The target is a FeoA family protein from Actinomycetaceae, possibly a single domain of it: MKLSECPTRVTLRLTNLKLPEHSLLRMQEIGVRIGAEATVIQHAGFGGLVLNIAGSRVAIDHRSAKNIEAELVA

The starting binder is a nanobody, numbered sequentially along its chain: QVQLQESGGGLVQAGGSLRLSCAASGGTFSRYAMAWFRQAPGKAREFAAGINGNGSLTDYEDSVKGRFTISRDNAKNTMYLQMNSLKPEDTAVYYCAARDRGWYAFSYPESAYDYWGKGTQVTVSS

This is the structural model for those sequences.
């Protein structure tokens, strides 16, 4: 499912990153990569998200959240 | 290589307001995610507010939500922090920080930020 549609407080694994190439490396450097486990902590304004990835918080804009795919873990 | 300079700090009574500015020079400002961090006496430096490159994404530490507003004017290469309803607990040195290629996201730990200002003191008296 799209990360933008995921519920809060469930464990997810990122499965696909449909992000522009100029941003992909920088997103991966902050922990947003295929196979990463993540939790949506809260929804930010204008459809953005705050994630916990590998024990760190990351804020992601709405457009990127629509282009990241995730699955529930267990 | 961006240089950052904070201004607007000072002494204010509880319940008052201040507006901090962070002027940037060098580089292309709109590429940078920006944040305000603060360090109270005897405490670690902590995230207060963050904003992505075009300003479409903002977030705040819980204790300042509803009172502080982060914004940016990319035409003036300046980020702002509007601080309302100030409390003595808001007393700290406030730092602006920048992370390159921050168009779409920003991080919360200080280790994610490459460039820092020297800080501006905010003191809130009771």
């Amino acid at each position: 499912m799209k990360l933008s549609e995921c519920p809060t407080r469930v464990t997810l694994r990122l499965t696909n990153l449909k992000l522009p190439e100029h941003s992909l490396l920088r997103m991966q450097e902050i922990g947003v990569r295929i196979g990463a486990e993540a939790t949506v902590i809260q929804h930010a304004g204008f459809g953005g998200l705050v994630l916990n990835i590998a024990g760190s918080r990351v804020a992601i804009d709405h457009r990127s959240a629509k282009n990241i795919e995730a699955e529930l873990v267990a | 290589q961006v240089q950052l300079q904070e201004s607007g700090g000072g002494l204010v009574q509880a319940g008052g307001s201040l507006r901090l500015s962070c002027a940037a020079s060098g580089g292309t400002f709109s590429r940078y995610a920006m944040a305000w961090f603060r360090q109270a006496p005897g405490k670690a430096r902590e995230f207060a507010a963050g904003i992505n490159g075009n300003g479409s994404l903002t977030d705040y530490e819980d204790s300042v939500k509803g009172r502080f507003t982060i914004s940016r004017d990319n035409a003036k290469n300046t980020m702002y922090l509007q601080m309302n309803s100030l409390k003595p607990e808001d007393t700290a040195v406030y730092y602006c920080a920048a992370r390159d290629r921050g168009w779409y996201a920003f991080s919360y730990p200080e280790s994610a930020y490459d460039y820092w200002g020297k800080g501006t003191q905010v003191t809130v008296s009771s």

The target site includes a helix bearing His22, Arg26, Met27, Glu29 and Ile30, and strands bearing Val50 and Ser56 through Ile60, followed by Asp61 in a loop. The nanobody meets it mainly through its CDR3 loop, with help from CDR2. All structures here are predicted, and the binding outcomes are computed from them rather than measured.

The first variant changes aspartate 114 to leucine in CDR3, and its predicted binding is far weaker than that of the starting design. The aspartate forms a salt bridge with the target's Arg26. Leucine cannot pair with that charge, which may explain why no reliable complex emerges.

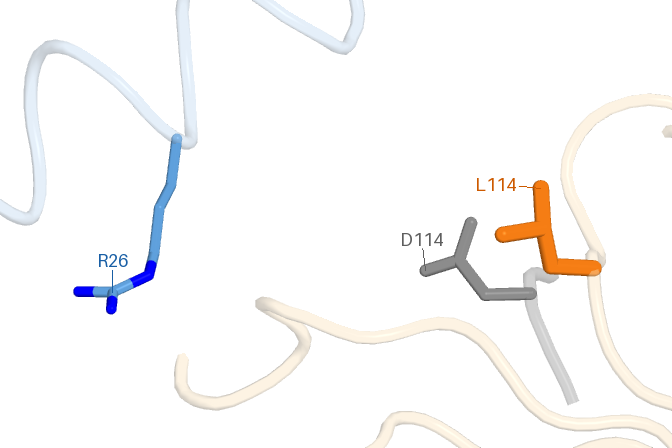
Aspartate 114 to leucine beside target Arg26, with the old side chain gray, the new one orange and target residues blue. Each close-up shows one of several predicted models, with close polar atoms joined by dashes; a bond that most other predictions lack is treated as absent in the text.

The computed effect of changing tyrosine 108 to glutamine in CDR3 is negative. The ring rests against the target's Val50, Arg57, Val58 and Ala59, a largely nonpolar surface that glutamine probably covers poorly. The variant's placement is uncertain.

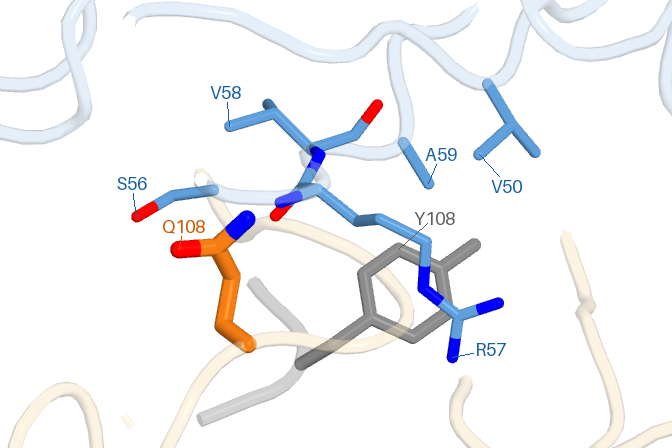
Tyrosine 108 to glutamine, overlaid on the earlier pose, with target Val50 and Ser56 through Ala59.

Next door, serine 107 to isoleucine looks like a large step backward in the predictions. Serine only grazes the target's Ile30, Arg57 and Val58. A branched side chain may lack room here, though without a dependable model that remains an inference.

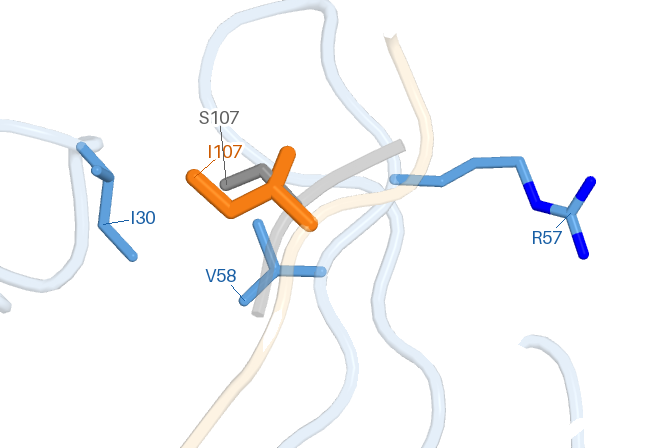
Serine 107 to isoleucine near target Ile30, Arg57 and Val58.

With tryptophan 103 to asparagine and tyrosine 104 to lysine together, modelled binding is likely worse. The tryptophan lies against the target's His22, while the tyrosine hydrogen-bonds to His22, touches Ser23 and Asp61, and pairs backbones with Asp61. Removing both CDR3 rings leaves no well-defined complex, and their separate roles cannot be told apart.

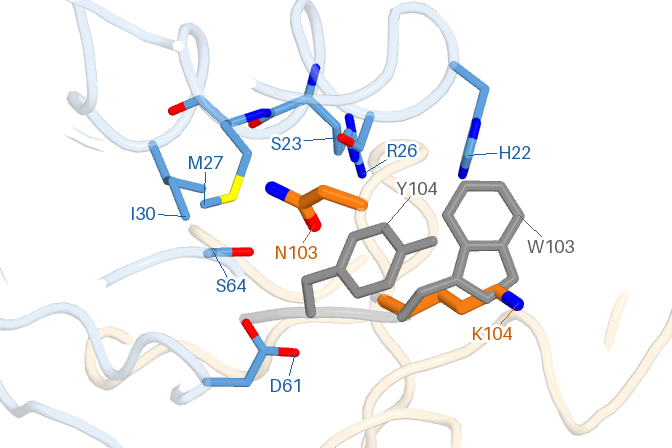
Tryptophan 103 to asparagine and tyrosine 104 to lysine, overlaid on the earlier pose, near target His22, Ser23 and Asp61.

As for alanine 105 to lysine in CDR3, the nanobody is predicted to bind far worse. Alanine nestles against the target's Met27 and Ile60. Burying a charge between these hydrophobic residues would be costly, and the model finds no convincing arrangement.

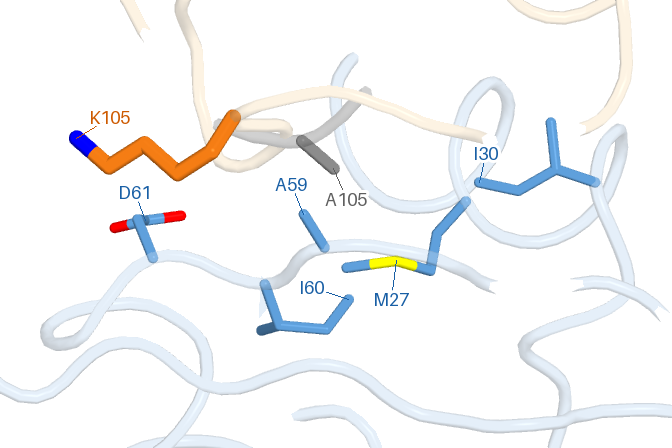
Alanine 105 to lysine near target Met27, Ile30 and Ile60.

Aspartate 59 to tyrosine, in CDR2, gives predicted binding on par with the starting design. The ring settles against the target's Gln42 and Val50, which aspartate only brushes. Binder Tyr108 gains a backbone hydrogen bond to target Arg57, and binder Pro109 meets Ser56. However, Tyr108 leaves target Val58 and Ala59, and binder Arg99 loses its salt bridge to Glu29. Gains and losses appear to cancel, and the change is not kept.

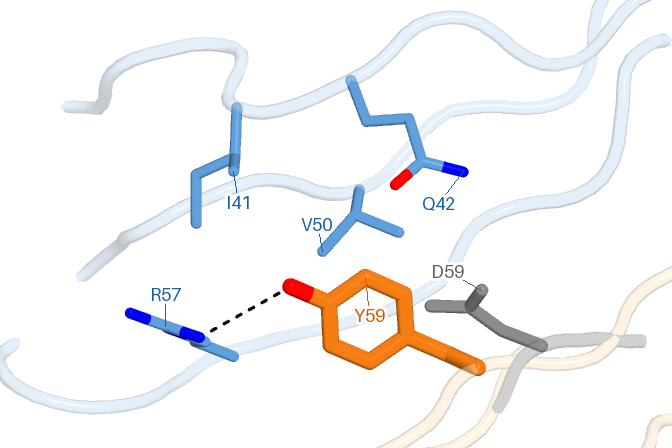
Aspartate 59 to tyrosine with target Ile41, Gln42, Val50 and Arg57.

The predicted effect of asparagine 52 to serine, also in CDR2, is negative. Asparagine makes only glancing contact with the target's Asp61, too little to explain why the variant cannot be placed reliably.

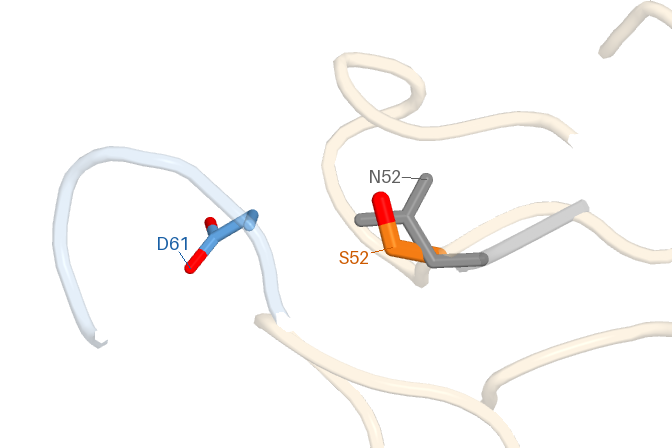
Asparagine 52 to serine near target Asp61.

Arginine 101 to proline with aspartate 114 to tryptophan looks like a step backward in the model. Both original CDR3 residues engage the target's Arg26, one by packing and one by a salt bridge. Either loss, or proline's constraint on the backbone, could account for the poorly defined complex.

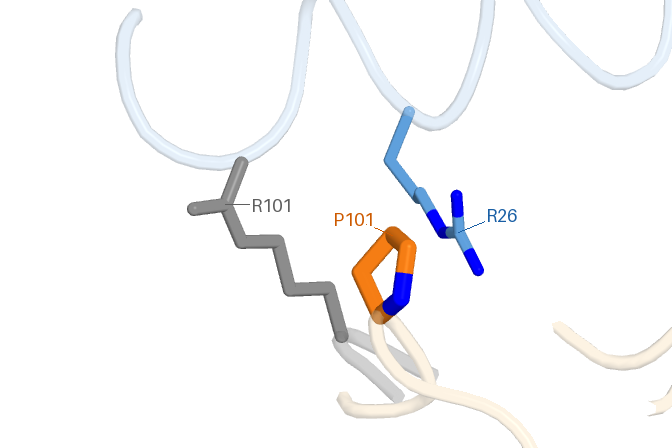
Arginine 101 to proline, from the double variant overlaid on the earlier pose, beside target Arg26.

For aspartate 100 to asparagine in CDR3, computed binding is likely worse, with no settled pose. The original hydrogen bond to target Arg26 involves backbone, so it offers no simple explanation. The negative charge may matter, or the carboxylate may help shape the loop.

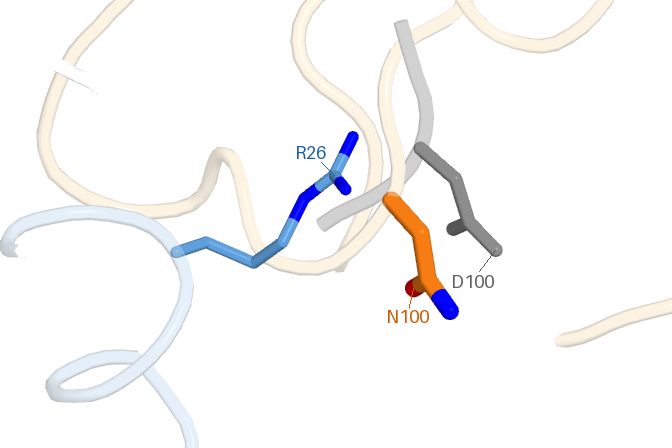
Aspartate 100 to asparagine beside target Arg26.

With arginine 99 to glutamate in CDR3, the nanobody ends up binding better in the prediction. Arginine pairs with the target's Glu29 but sits near the like charge of Arg26. Glutamate plausibly turns that repulsion into attraction, forming a salt bridge with Arg26, while binder Arg101 takes over the pairing with Glu29. Binder Tyr108 also gains a backbone hydrogen bond to target Arg57. This becomes the best design so far.

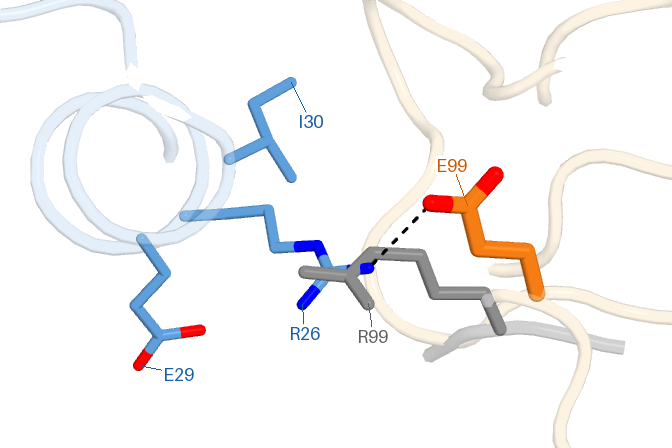
Arginine 99 to glutamate with target Arg26, Glu29 and Ile30.

Tyrosine 108 to glutamine is assessed again on this background, and predicted binding is far weaker than that of the best design so far. The tyrosine now combines its packing with the backbone bond to target Arg57. Glutamine again yields no trustworthy complex, suggesting that better charge pairing cannot replace the ring.

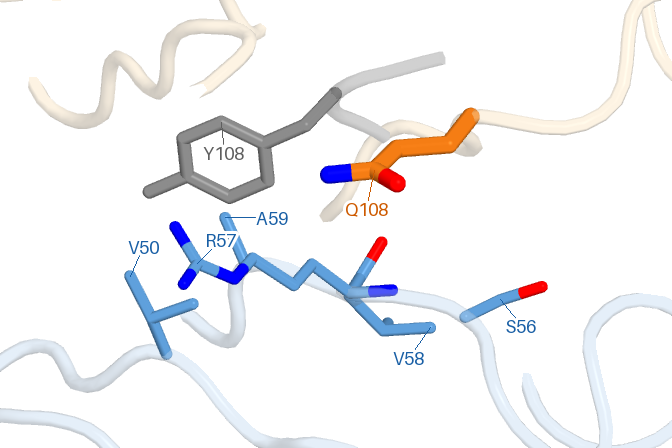
Tyrosine 108 to glutamine in the Glu99 design, with target Val50 and Ser56 through Ala59.

The modelled effect of leucine 57 to serine in CDR2 is strongly negative. Leucine covers the target's Ala59, Ile60 and Asp61. Small, polar serine probably leaves this patch bare, and the binder's position becomes uncertain.

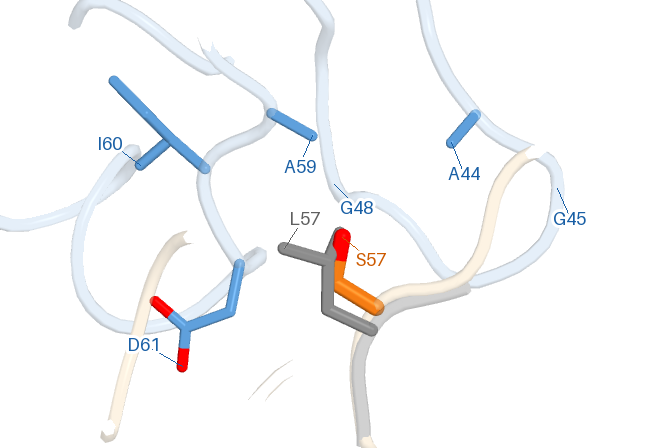
Leucine 57 to serine near target Ala59, Ile60 and Asp61.

Phenylalanine 106 to histidine with tyrosine 108 to valine looks like a major setback in the predictions. The phenylalanine touches target Ala59 and hydrogen-bonds to it backbone to backbone, while the tyrosine covers the adjoining strand surface. Smaller replacements may support this CDR3 stretch poorly, but no firm model emerges and neither change is isolated.

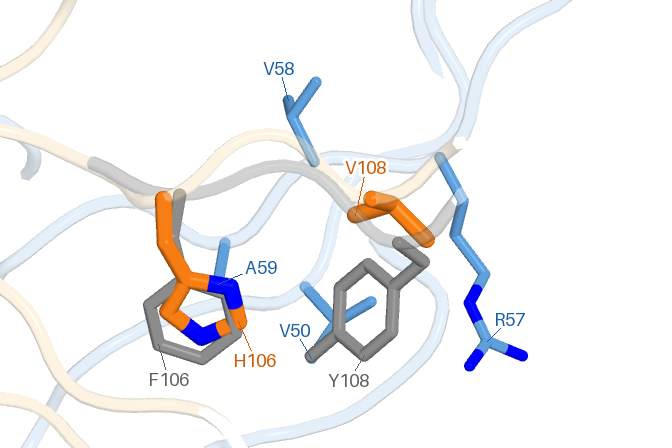
Phenylalanine 106 to histidine and tyrosine 108 to valine, overlaid on the earlier pose, with target Val50, Arg57, Val58 and Ala59.

For proline 109 to glutamate in CDR3, predicted binding is likely better than that of the best design so far. Proline skims the target's Arg57, and glutamate lightly touches both Ser56 and Arg57, while binder Tyr104 gains contact with target Pro20. No salt bridge appears, so longer-range attraction or a freer backbone is only a possible cause. The change is carried forward.

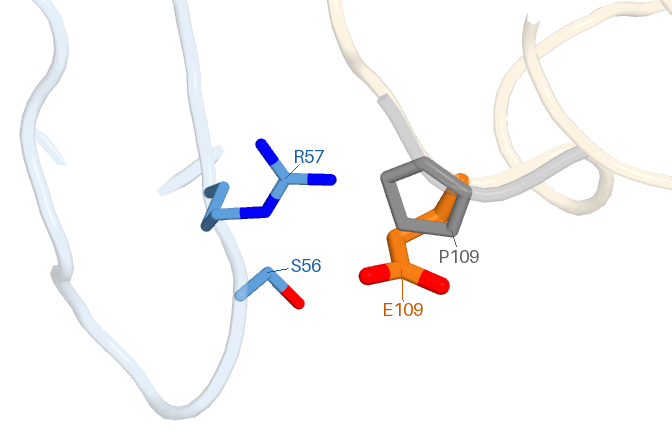
Proline 109 to glutamate near target Ser56 and Arg57.

As for glycine 102 to serine with alanine 105 to isoleucine, the nanobody is expected to bind better. Isoleucine retains alanine's contacts with target Met27 and Ile60 and also reaches Val58. Serine just grazes target Arg26, where glycine has no steady contact, and binder Tyr104 leaves Pro20. Fuller hydrophobic packing is a plausible reason, although the two changes are not separated. Both join the best design so far.

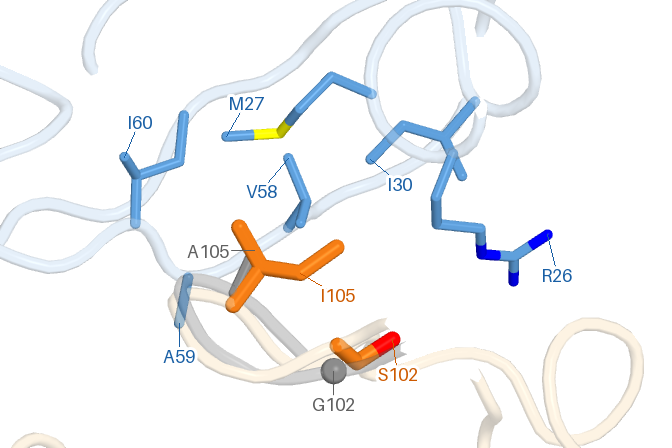
Glycine 102 to serine and alanine 105 to isoleucine with target Arg26, Met27, Val58 and Ile60.

Aspartate 100 to tyrosine gives far weaker predicted binding than the best design so far. Either residue scarcely meets the target's Arg26, but binder Arg101 moves away from that like charge and binder Trp103 loses target Ser23. These shifts explain little, though the asparagine result also suggests a need for aspartate here.

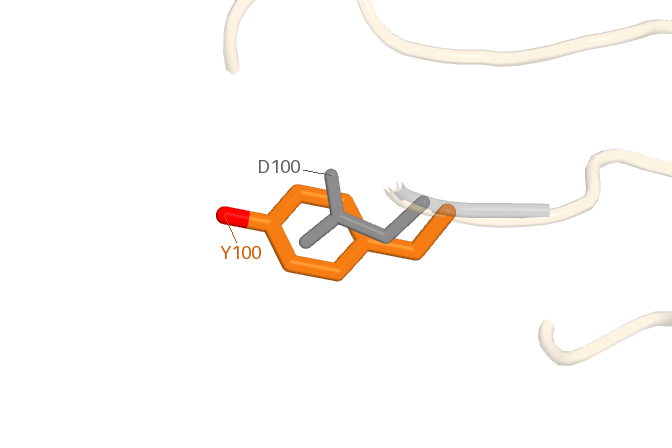
Aspartate 100 to tyrosine, with no target residue close enough to draw.

The computed effect of tyrosine 108 to tryptophan with glutamate 109 to asparagine is strongly negative. Tryptophan covers the same target residues and makes a backbone bond to Arg57, and binder Ile105 adds contacts with Ile30 and Ala59. Yet asparagine loosens the contact glutamate now makes with target Ser56, binder Glu99 no longer packs against Arg26, and binder Tyr104 loses its hydrogen bond to His22. The loop may shift at the expense of its helix contacts, through either change.

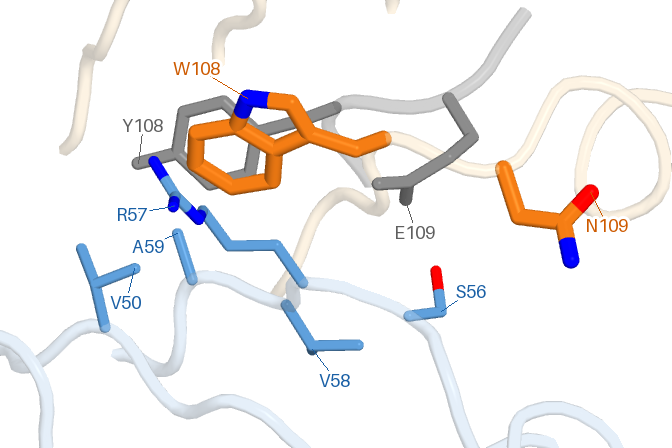
Tyrosine 108 to tryptophan and glutamate 109 to asparagine with target Val50 and Ser56 through Ala59.

Leucine 57 to phenylalanine looks like a large step backward in the model. The ring keeps leucine's contacts and adds the target's Ala44 and Gly48, while binder Trp103 loses target Ser23. Since serine also fares badly, this position seems to need a particular fit, which extra contact does not supply.

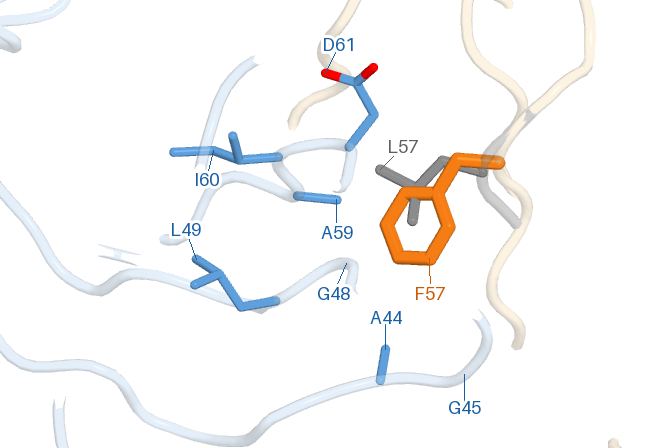
Leucine 57 to phenylalanine with target Ala44, Gly48, Ala59, Ile60 and Asp61.

With arginine 101 to tyrosine and tyrosine 104 to arginine, predicted binding is likely far worse. The changes remove the salt bridge to target Glu29 and the ring that bridges His22 and Asp61. Either could matter, and no dependable complex is found.

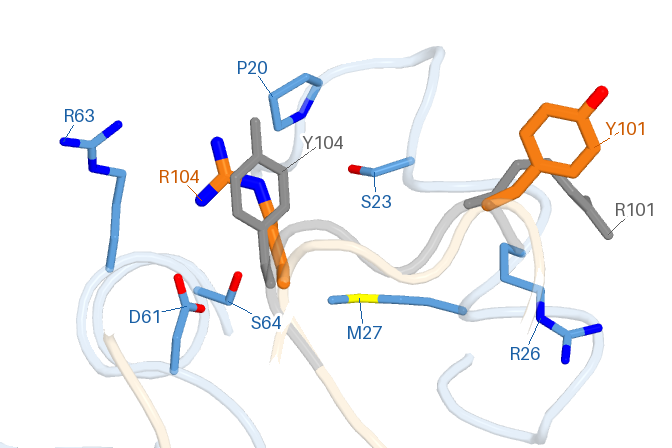
Arginine 101 to tyrosine and tyrosine 104 to arginine near target Ser23, Arg26 and Asp61.

The best design overall carries arginine 99 to glutamate, glycine 102 to serine, alanine 105 to isoleucine and proline 109 to glutamate. It has a confidently modelled interface and is predicted to bind far better than the start: QVQLQESGGGLVQAGGSLRLSCAASGGTFSRYAMAWFRQAPGKAREFAAGINGNGSLTDYEDSVKGRFTISRDNAKNTMYLQMNSLKPEDTAVYYCAAEDRSWYIFSYEESAYDYWGKGTQVTVSS

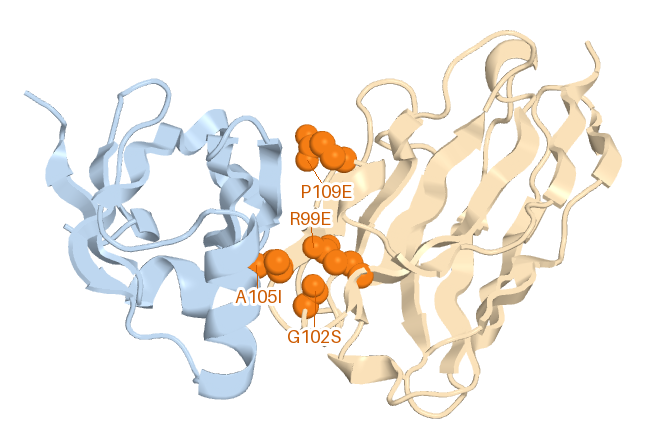
The final complex, with the target pale blue, the binder pale orange and changed side chains as orange spheres.

Against this target, the predictions favor complementary charges along the helix: binder Glu99 for target Arg26 and binder Arg101 for target Glu29, with aspartates retained at binder positions 100 and 114. They favor an aliphatic residue at binder position 105 against target Met27, Val58 and Ile60, and leucine at 57 over target Ala59 through Asp61. The binder's aromatic residues are best kept, with Trp103 and Tyr104 at target His22, and Phe106 and Tyr108 along the strand, though only position 108 is tested alone. Glutamate is preferred to proline at binder position 109.

The predictions disfavor arginine at binder position 99, lysine at 105, small or polar replacements at 57 and 108, and added bulk at 57 or 107. A side chain that touches more of the target does not necessarily improve predicted binding.